Designing a minibinder against a cytoplasmic protein from Pseudomonadota

Target: MAAQDQMPTMDKNNLYREEVYTDLKVGTIRVLHPVQSDGSPDPSRPTRFVGSAQLLTPEGTVPISFEIEAANLQEAVERYAEAAKKGVEEFARQVAELRRELATSIVAARPEDLQKLGGKPPTGGSGAPGGAGGGGIILP

Starting binder and first template: SGPSTPAELLAEATRFLREEMAKGMKSPKFRRALRAFLRANGIAAKEDMDAQEMFRFLFAYLHQ

Folding the sequences together gives this model.
């Protein structure tokens, strides 16, 4: 297998026209309008709303991005704060699961070792793939 | 005292990730879990991304 893509490739089936709104204070809302590869609307996919902010914490300022469940910009603005809270909570759950996985894996690090010992397969709940899209923090 | 605030939750999660990074990511289990975590959170992850690449992405995330 040759070294994989030296350059990123655009996914023509996942294109959006993006609008960015900000209150010049707390952050931004990006409105993602699904489009087909020729730029025309794609009615088979929903419009998405992604919020962003910088949160001051005891560990310093932390950037966050989070999906907002909304039908339009007005709803996205109204739901921004709760969506941010939910996104942080989901991120924290994902990190807590990672912590638990590391703590429980000290005894059995590999499936082969578990099979030799007659043990159960590892509880390999890595972060849920859907969590990042549904309620977690979206990394930049 | 009430329930943890979003800022407190984010701080605790960030501290844990920084502490694991400081250990040098010596656990193979942690490296596998970190790769899955980065992919789930939108980092374009090559299947062959090594521990140093994952370390750089986690470091950048924690220091944004």
């Amino acid at each position: 297998m040759a070294a994989q893509d030296q350059m990123p490739t655009m996914d023509k089936n996942n294109l959006y026209r993006e609008e960015v709104y900000t209150d010049l204070k707390v952050g931004t809302i990006r409105v993602l309008h699904p489009v087909q590869s020729d730029g025309s609307p794609d009615p088979s996919r929903p419009t998405r709303f992604v919020g962003s902010a910088q949160l001051l914490t005891p560990e310093g300022t932390v950037p966050i991005s989070f999906e907002i469940e909304a039908a339009n910009l007005q709803e996205a603005v109204e739901r921004y704060a709760e969506a941010a809270k939910k996104g942080v909570e989901e991120f924290a759950r994902q990190v807590a699961e990672l912590r638990r996985e590391l703590a429980t894996s000290i005894v059995a690090a590999r499936p082969e070792d578990l099979q030799k010992l007659g043990g159960k397969p590892p509880t390999g709940g890595s972060g849920a793939p859907g969590g990042a899209g549904g309620g977690g923090i979206i990394l930049p | 005292s009430g329930p943890s605030t979003p800022a407190e939750l984010l701080a605790e999660a960030t501290r844990f990730l920084r502490e694991e990074m400081a250990k040098g990511m010596k656990s193979p289990k942690f490296r596998r879990a970190l790769r899955a975590f980065l992919r789930a959170n939108g980092i374009a992850a090559k299947e062959d991304m090594d521990a140093q690449e994952m370390f750089r992405f986690l470091f950048a995330y924690l220091h944004q």

All structures and binding outcomes here are predictions from computed models, not measurements.

1. Does L10I+E20I improve binding? No, a regression is predicted. In the template's first helix, Leu10 rests against target Leu55, Thr57, Val62, Ile64 and Phe91, while Glu20 meets target Leu102. The mutant cannot be placed reliably. Isoleucine branches nearer the backbone and may fit leucine's hydrophobic site poorly, but either edit could be responsible.

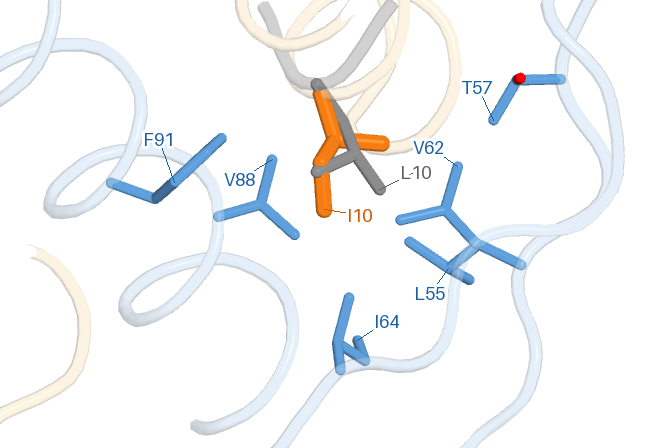
L10I near target Leu55, Val62, Ile64 and Phe91, with the old side chain gray, the new one orange and target residues blue. These views use one predicted model apiece and draw its polar contacts as dashes; some don't hold up in repeat predictions, and the text doesn't count them.

2. Is binding lost with F37L+N41L? No, it is predicted to hold. In the second helix, Leu37 keeps phenylalanine's contacts with target Gln94 and Val95 but misses Phe91. Leu41 reaches that ring, giving up asparagine's hydrogen bond to Gln94. Gains and losses may cancel in the shifted pose, and the template stays.

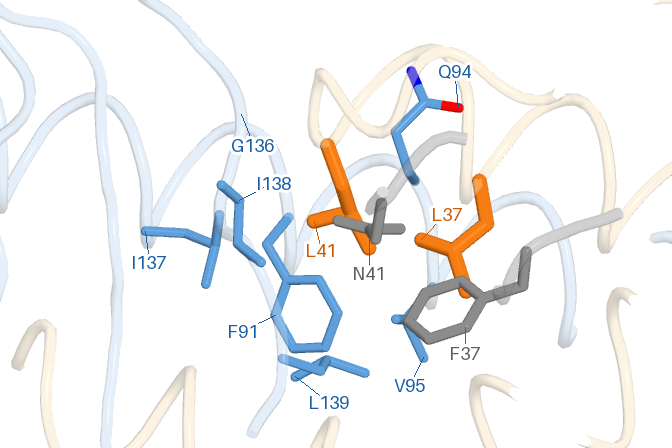
F37L+N41L beside target Phe91, Gln94 and Val95.

3. Following F30I+A33D, how does the binder compare with the template? It is predicted to bind worse. Binder Phe30 lies against target Leu102, and Ala33 grazes target Leu98 and Glu101. No dependable pose emerges. Losing the ring, or putting a negative charge near Glu101, could account for the decline.

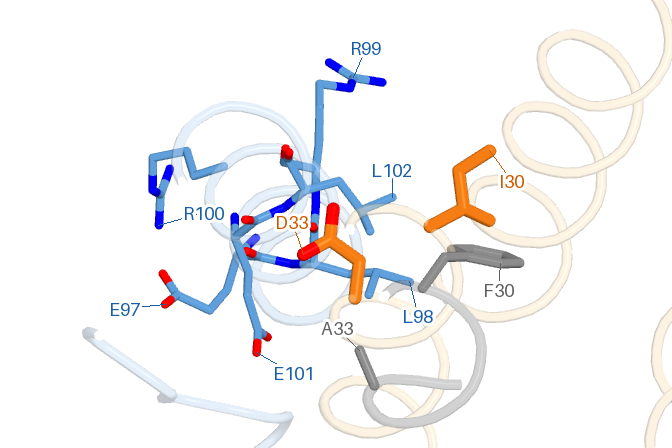
F30I+A33D laid onto the earlier pose, near target Leu98, Glu101 and Leu102.

4. How would binding shift with A11M+F59N? It would probably strengthen. Binder Ala11 touches Pro58 and Glu59 in a target loop, and the longer methionine also reaches Thr57. Binder position 59 has no lasting contact before or after. The pose shifts, bringing binder Ala7 onto Thr57 and breaking binder Arg18's salt bridge to Glu59. Fuller coverage of the loop may explain the gain, though the edits are not separated. Both enter the template.

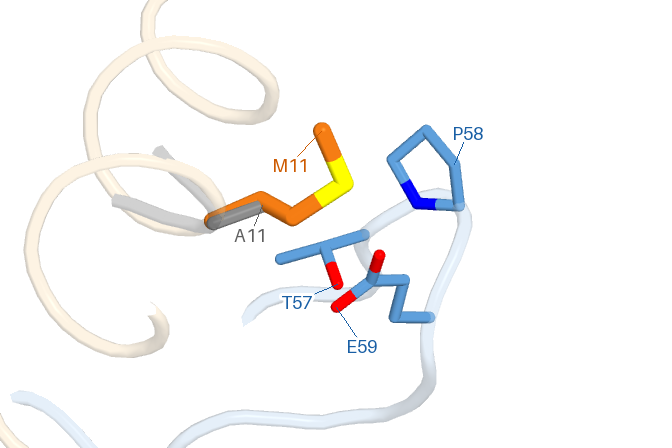
A11M beside target Thr57, Pro58 and Glu59.

5. Is F55Y+L62I an improvement? No, the model predicts a regression. Both edits lie in the third helix. Neither ring at 55 holds the target, and position 62 merely trades a glancing contact with target Leu139 for one with Phe91 as the pose shifts. These contacts do not explain the decline.

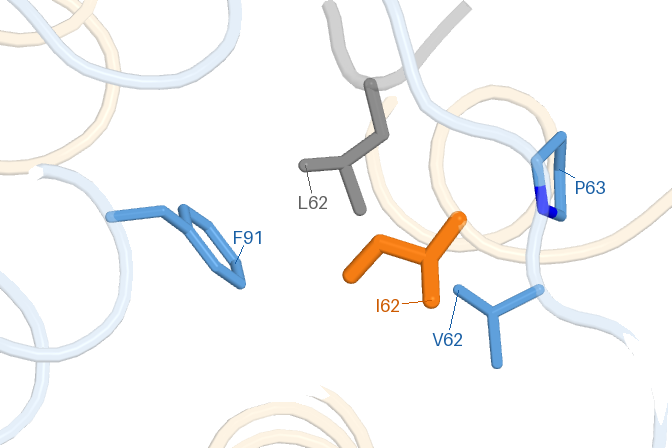
L62I near target Val62, Pro63 and Phe91, with the old binder laid onto the new pose.

6. Is binding lost with L17Y+F55V+L62F? Yes, predicted binding falls sharply. Binder Leu17 nestles against target Phe91 and Val95, whereas Phe55 and Leu62 contribute little direct contact. The mutant has no trustworthy pose. Tyrosine may be too bulky and polar for Leu17's site, though the other edits could also disturb the fold.

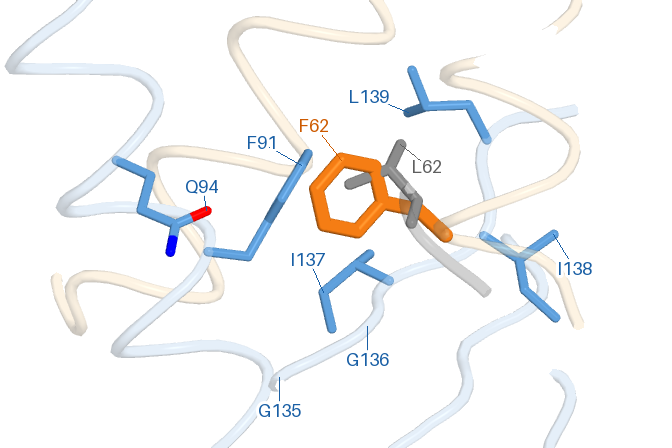
L62F laid onto the earlier pose, near target Phe91, Gln94 and Leu139.

7. How does R18K+Y61F compare with the template? It is predicted to bind comparably. Neither Arg18 nor Lys18 holds the target. Unlike Tyr61 in this template, Phe61 settles against target Phe91, Leu139 and Pro140 in a shifted pose. The added contacts, largely at the target's possibly flexible tail, bring no evident benefit, so the template stays.

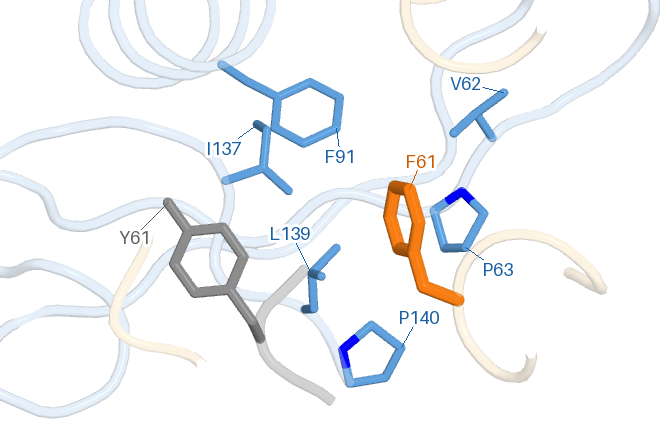
Y61F near target Phe91, Leu139 and Pro140, with the old binder laid onto the new pose.

8. What would L9Y+F37L do to binding? It would likely weaken. Binder Leu9 skims target Val88, Glu89 and Ala92, and Phe37 lies on target Gln94 and Leu98. The mutant's placement is uncertain. Tyrosine may crowd the target helix, or Leu37 may cover too little without the Leu41 that accompanied it earlier.

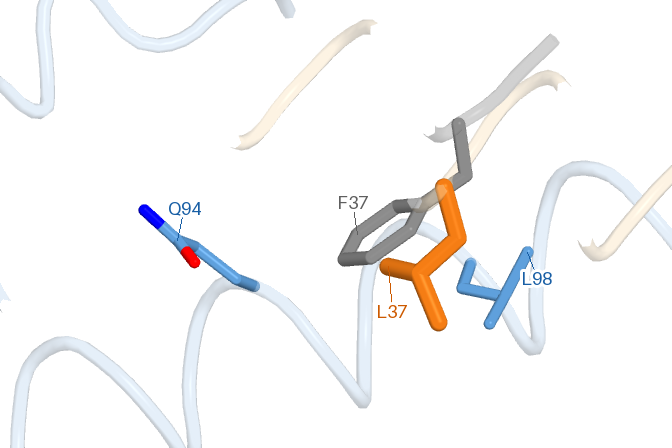
F37L laid onto the earlier pose, beside target Gln94 and Leu98.

9. Does F16H+R18Q+N59D improve binding? No, a large regression is predicted, with no reliable pose. Only Phe16 of the replaced residues has steady contacts, against target Val95 and Arg99. The smaller, more polar histidine is therefore a plausible cause, although the other edits also make the binder more negative.

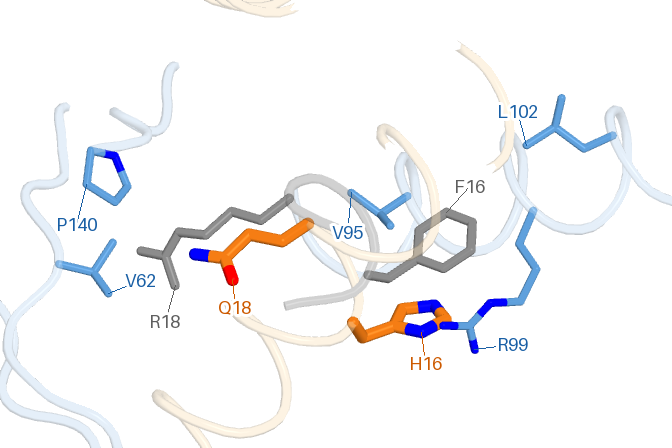
F16H+R18Q laid onto the earlier pose, near target Val62, Val95, Arg99 and Leu102.

10. Is binding lost with L9M+F55Y? No, a large gain is predicted. Where Leu9 only skims the target helix, flexible, unbranched Met9 lies against Glu89 and Ala92. Tyr55 still has no steady contact. As the pose shifts, binder Thr14 meets target Val62, Phe16 reaches target Leu102, and Ser27 hydrogen-bonds to target Ser105. Since F55Y also appears in a weaker mutant, methionine is the likelier contributor, though it is never tested alone. Both edits join the template.

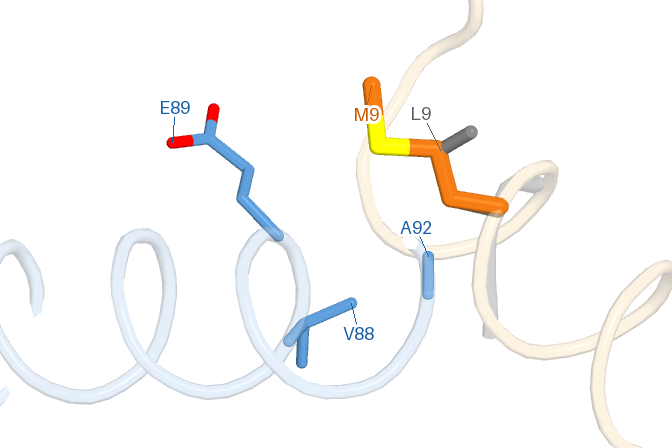
L9M beside target Val88, Glu89 and Ala92.

11. Following E19R+A60G, how does the binder compare? It is predicted to bind far worse than the template. Position 19 stays clear of the target, and Gly60 just brushes target Pro140. The shifted pose loses the newly gained contacts of binder Thr14, Phe16 and Ser27. Glycine may loosen the third helix, but its effect cannot be separated from the charge reversal.

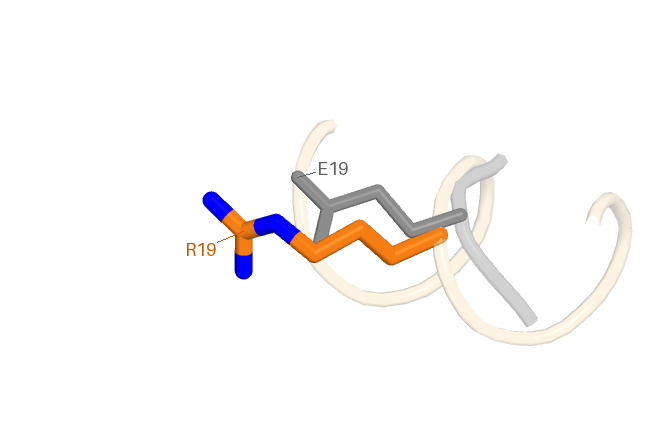
E19R with the old binder laid onto the new pose and no target residue close enough to draw.

12. How would binding shift with E12D+A33Y+Q64I? It would likely weaken greatly. Asp12, like Glu12, only grazes target Arg99. Tyr33 reaches much further than alanine, touching target Glu101, Leu102 and Leu114 and hydrogen-bonding to Ala108's backbone. However, Ile64 drops glutamine's contact with target Pro63, and the first helix loses contacts with target Val62, Leu98 and Leu102. The new ring may gain its foothold at that helix's expense.

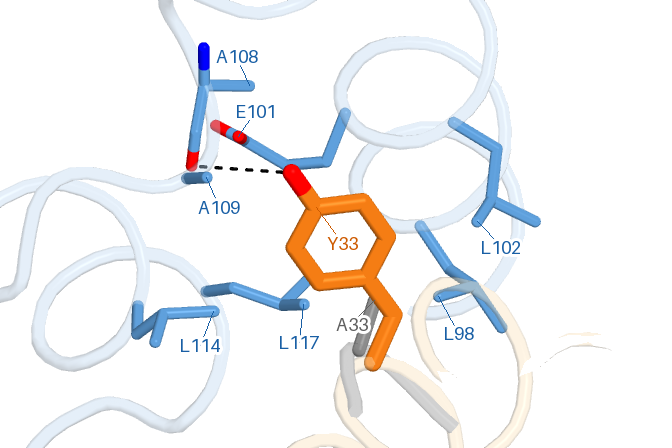
A33Y near target Glu101, Leu102, Ala108 and Leu114, with the old binder laid onto the new pose.

13. Is Y61F+L62A an improvement? No, a steep regression is predicted, and the pose is unresolved. In this template, Tyr61 touches target Pro63 and Phe91 and hydrogen-bonds to Pro63's backbone, while Leu62 skims target Thr61 and Pro63. Phenylalanine lacks tyrosine's hydroxyl, which may matter now even though Y61F was tolerated when that bond was absent.

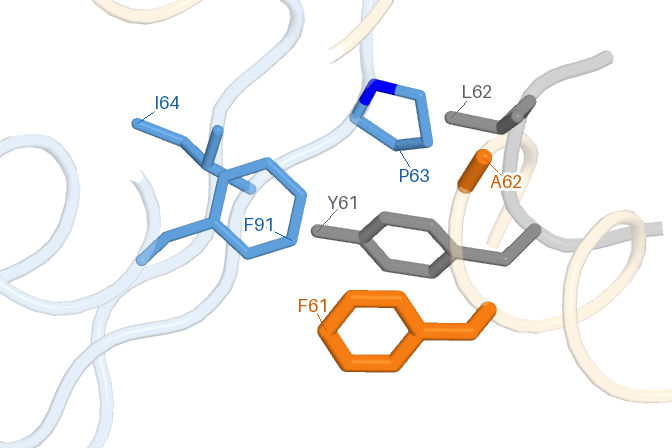
Y61F+L62A near target Pro63, Ile64 and Phe91.

14. Is binding lost with K26F+F37L+L62A? Yes, predicted binding declines steeply. Position 26 stays off the target, and Ala62 loses leucine's faint contacts. Leu37 retains target Phe91, Gln94 and Val95 but not Leu98. Binder Phe16 also leaves Leu98, and Ser27 loses its hydrogen bond. Poorer coverage of the target helix may be the cause.

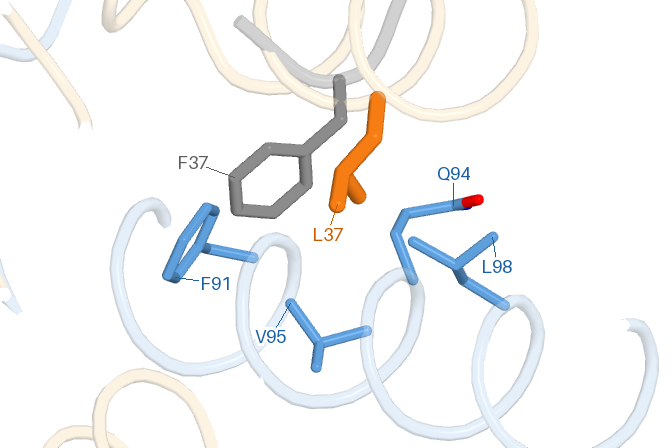
F37L beside target Phe91, Gln94, Val95 and Leu98, with the old binder laid onto the new pose.

15. How does E19R+K46M+L62A compare with the template? It is predicted to bind better, in a different pose. Arg19 comes near the like charge of target Arg99, loop position 46 stays off the target, and Ala62 now grazes target Leu98 and Leu102. These contacts do not explain the gain, and E19R and L62A both appear in much weaker mutants. The rearrangement, which lays binder Tyr55 along the target helix, may matter more. All three edits enter the template.

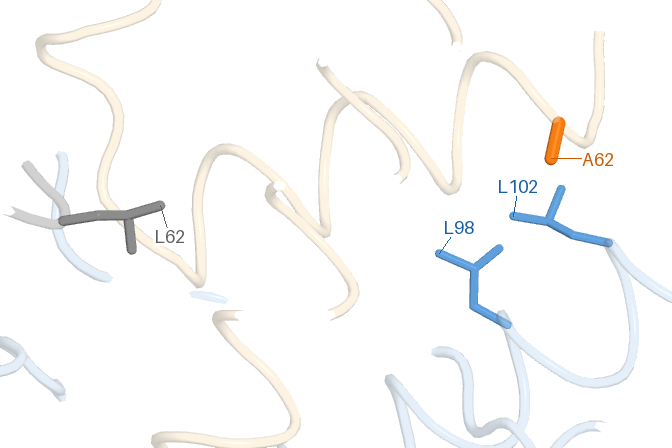
L62A near target Leu98 and Leu102, with the old binder laid onto the new pose.

16. What would F16M+Y55T+L58Y do to binding? It would probably weaken severely. Binder Phe16 covers target Val95 and Arg99, Tyr55 spans target Phe91, Gln94, Val95 and Leu98, and Leu58 brushes Leu98. The mutant finds no convincing pose. Removing both rings probably strips away much of the packing, and Tyr58 may add crowding.

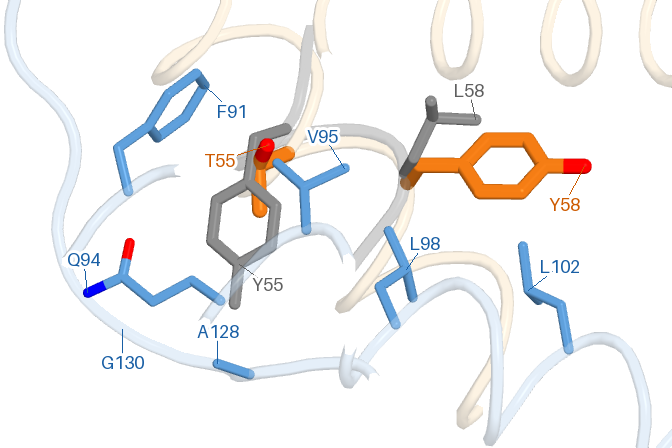
Y55T+L58Y laid onto the earlier pose, near target Phe91, Gln94, Val95 and Leu98.

The best design is mutant 15, which carries L9M+A11M+E19R+K46M+F55Y+F59N+L62A and is predicted to bind far better than the starting binder.

Its sequence: SGPSTPAEMLMEATRFLRREMAKGMKSPKFRRALRAFLRANGIAAMEDMDAQEMYRFLNAYAHQ

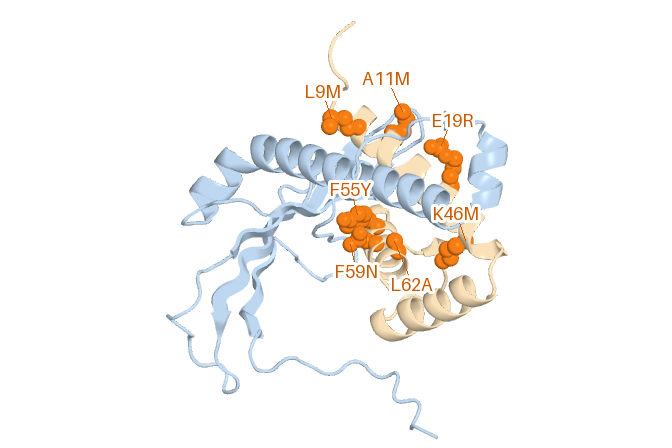
The final complex, with the target pale blue, the binder pale orange and side chains that differ from the start as orange spheres.

The predictions favor hydrophobic coverage of the target helix around Phe91 and Val95 and of the neighboring strand residues Leu55, Val62 and Ile64. On the binder, that means leucines at 10 and 17, an aromatic ring at 16, and flexible methionines at 9 and 11, which reach target Ala92 and the loop from Thr57 to Glu59. In the final pose, Tyr55 covers the helix face that Phe37 occupied earlier. Polar contacts complete the interface: binder Arg15 pairs with target Glu59, while Gln52 and His63 hydrogen-bond to target Ser65's backbone and Glu101, respectively.

The predictions disfavor mutants that replace Leu10, Phe16 or Leu17, remove a ring covering the target helix without compensation, put aspartate or tyrosine at 33, or introduce glycine at 60. Because every mutant combines edits, these individual preferences remain inferences. Extra contacts alone do not ensure a predicted gain, and an edit is best judged in the pose of the template that carries it.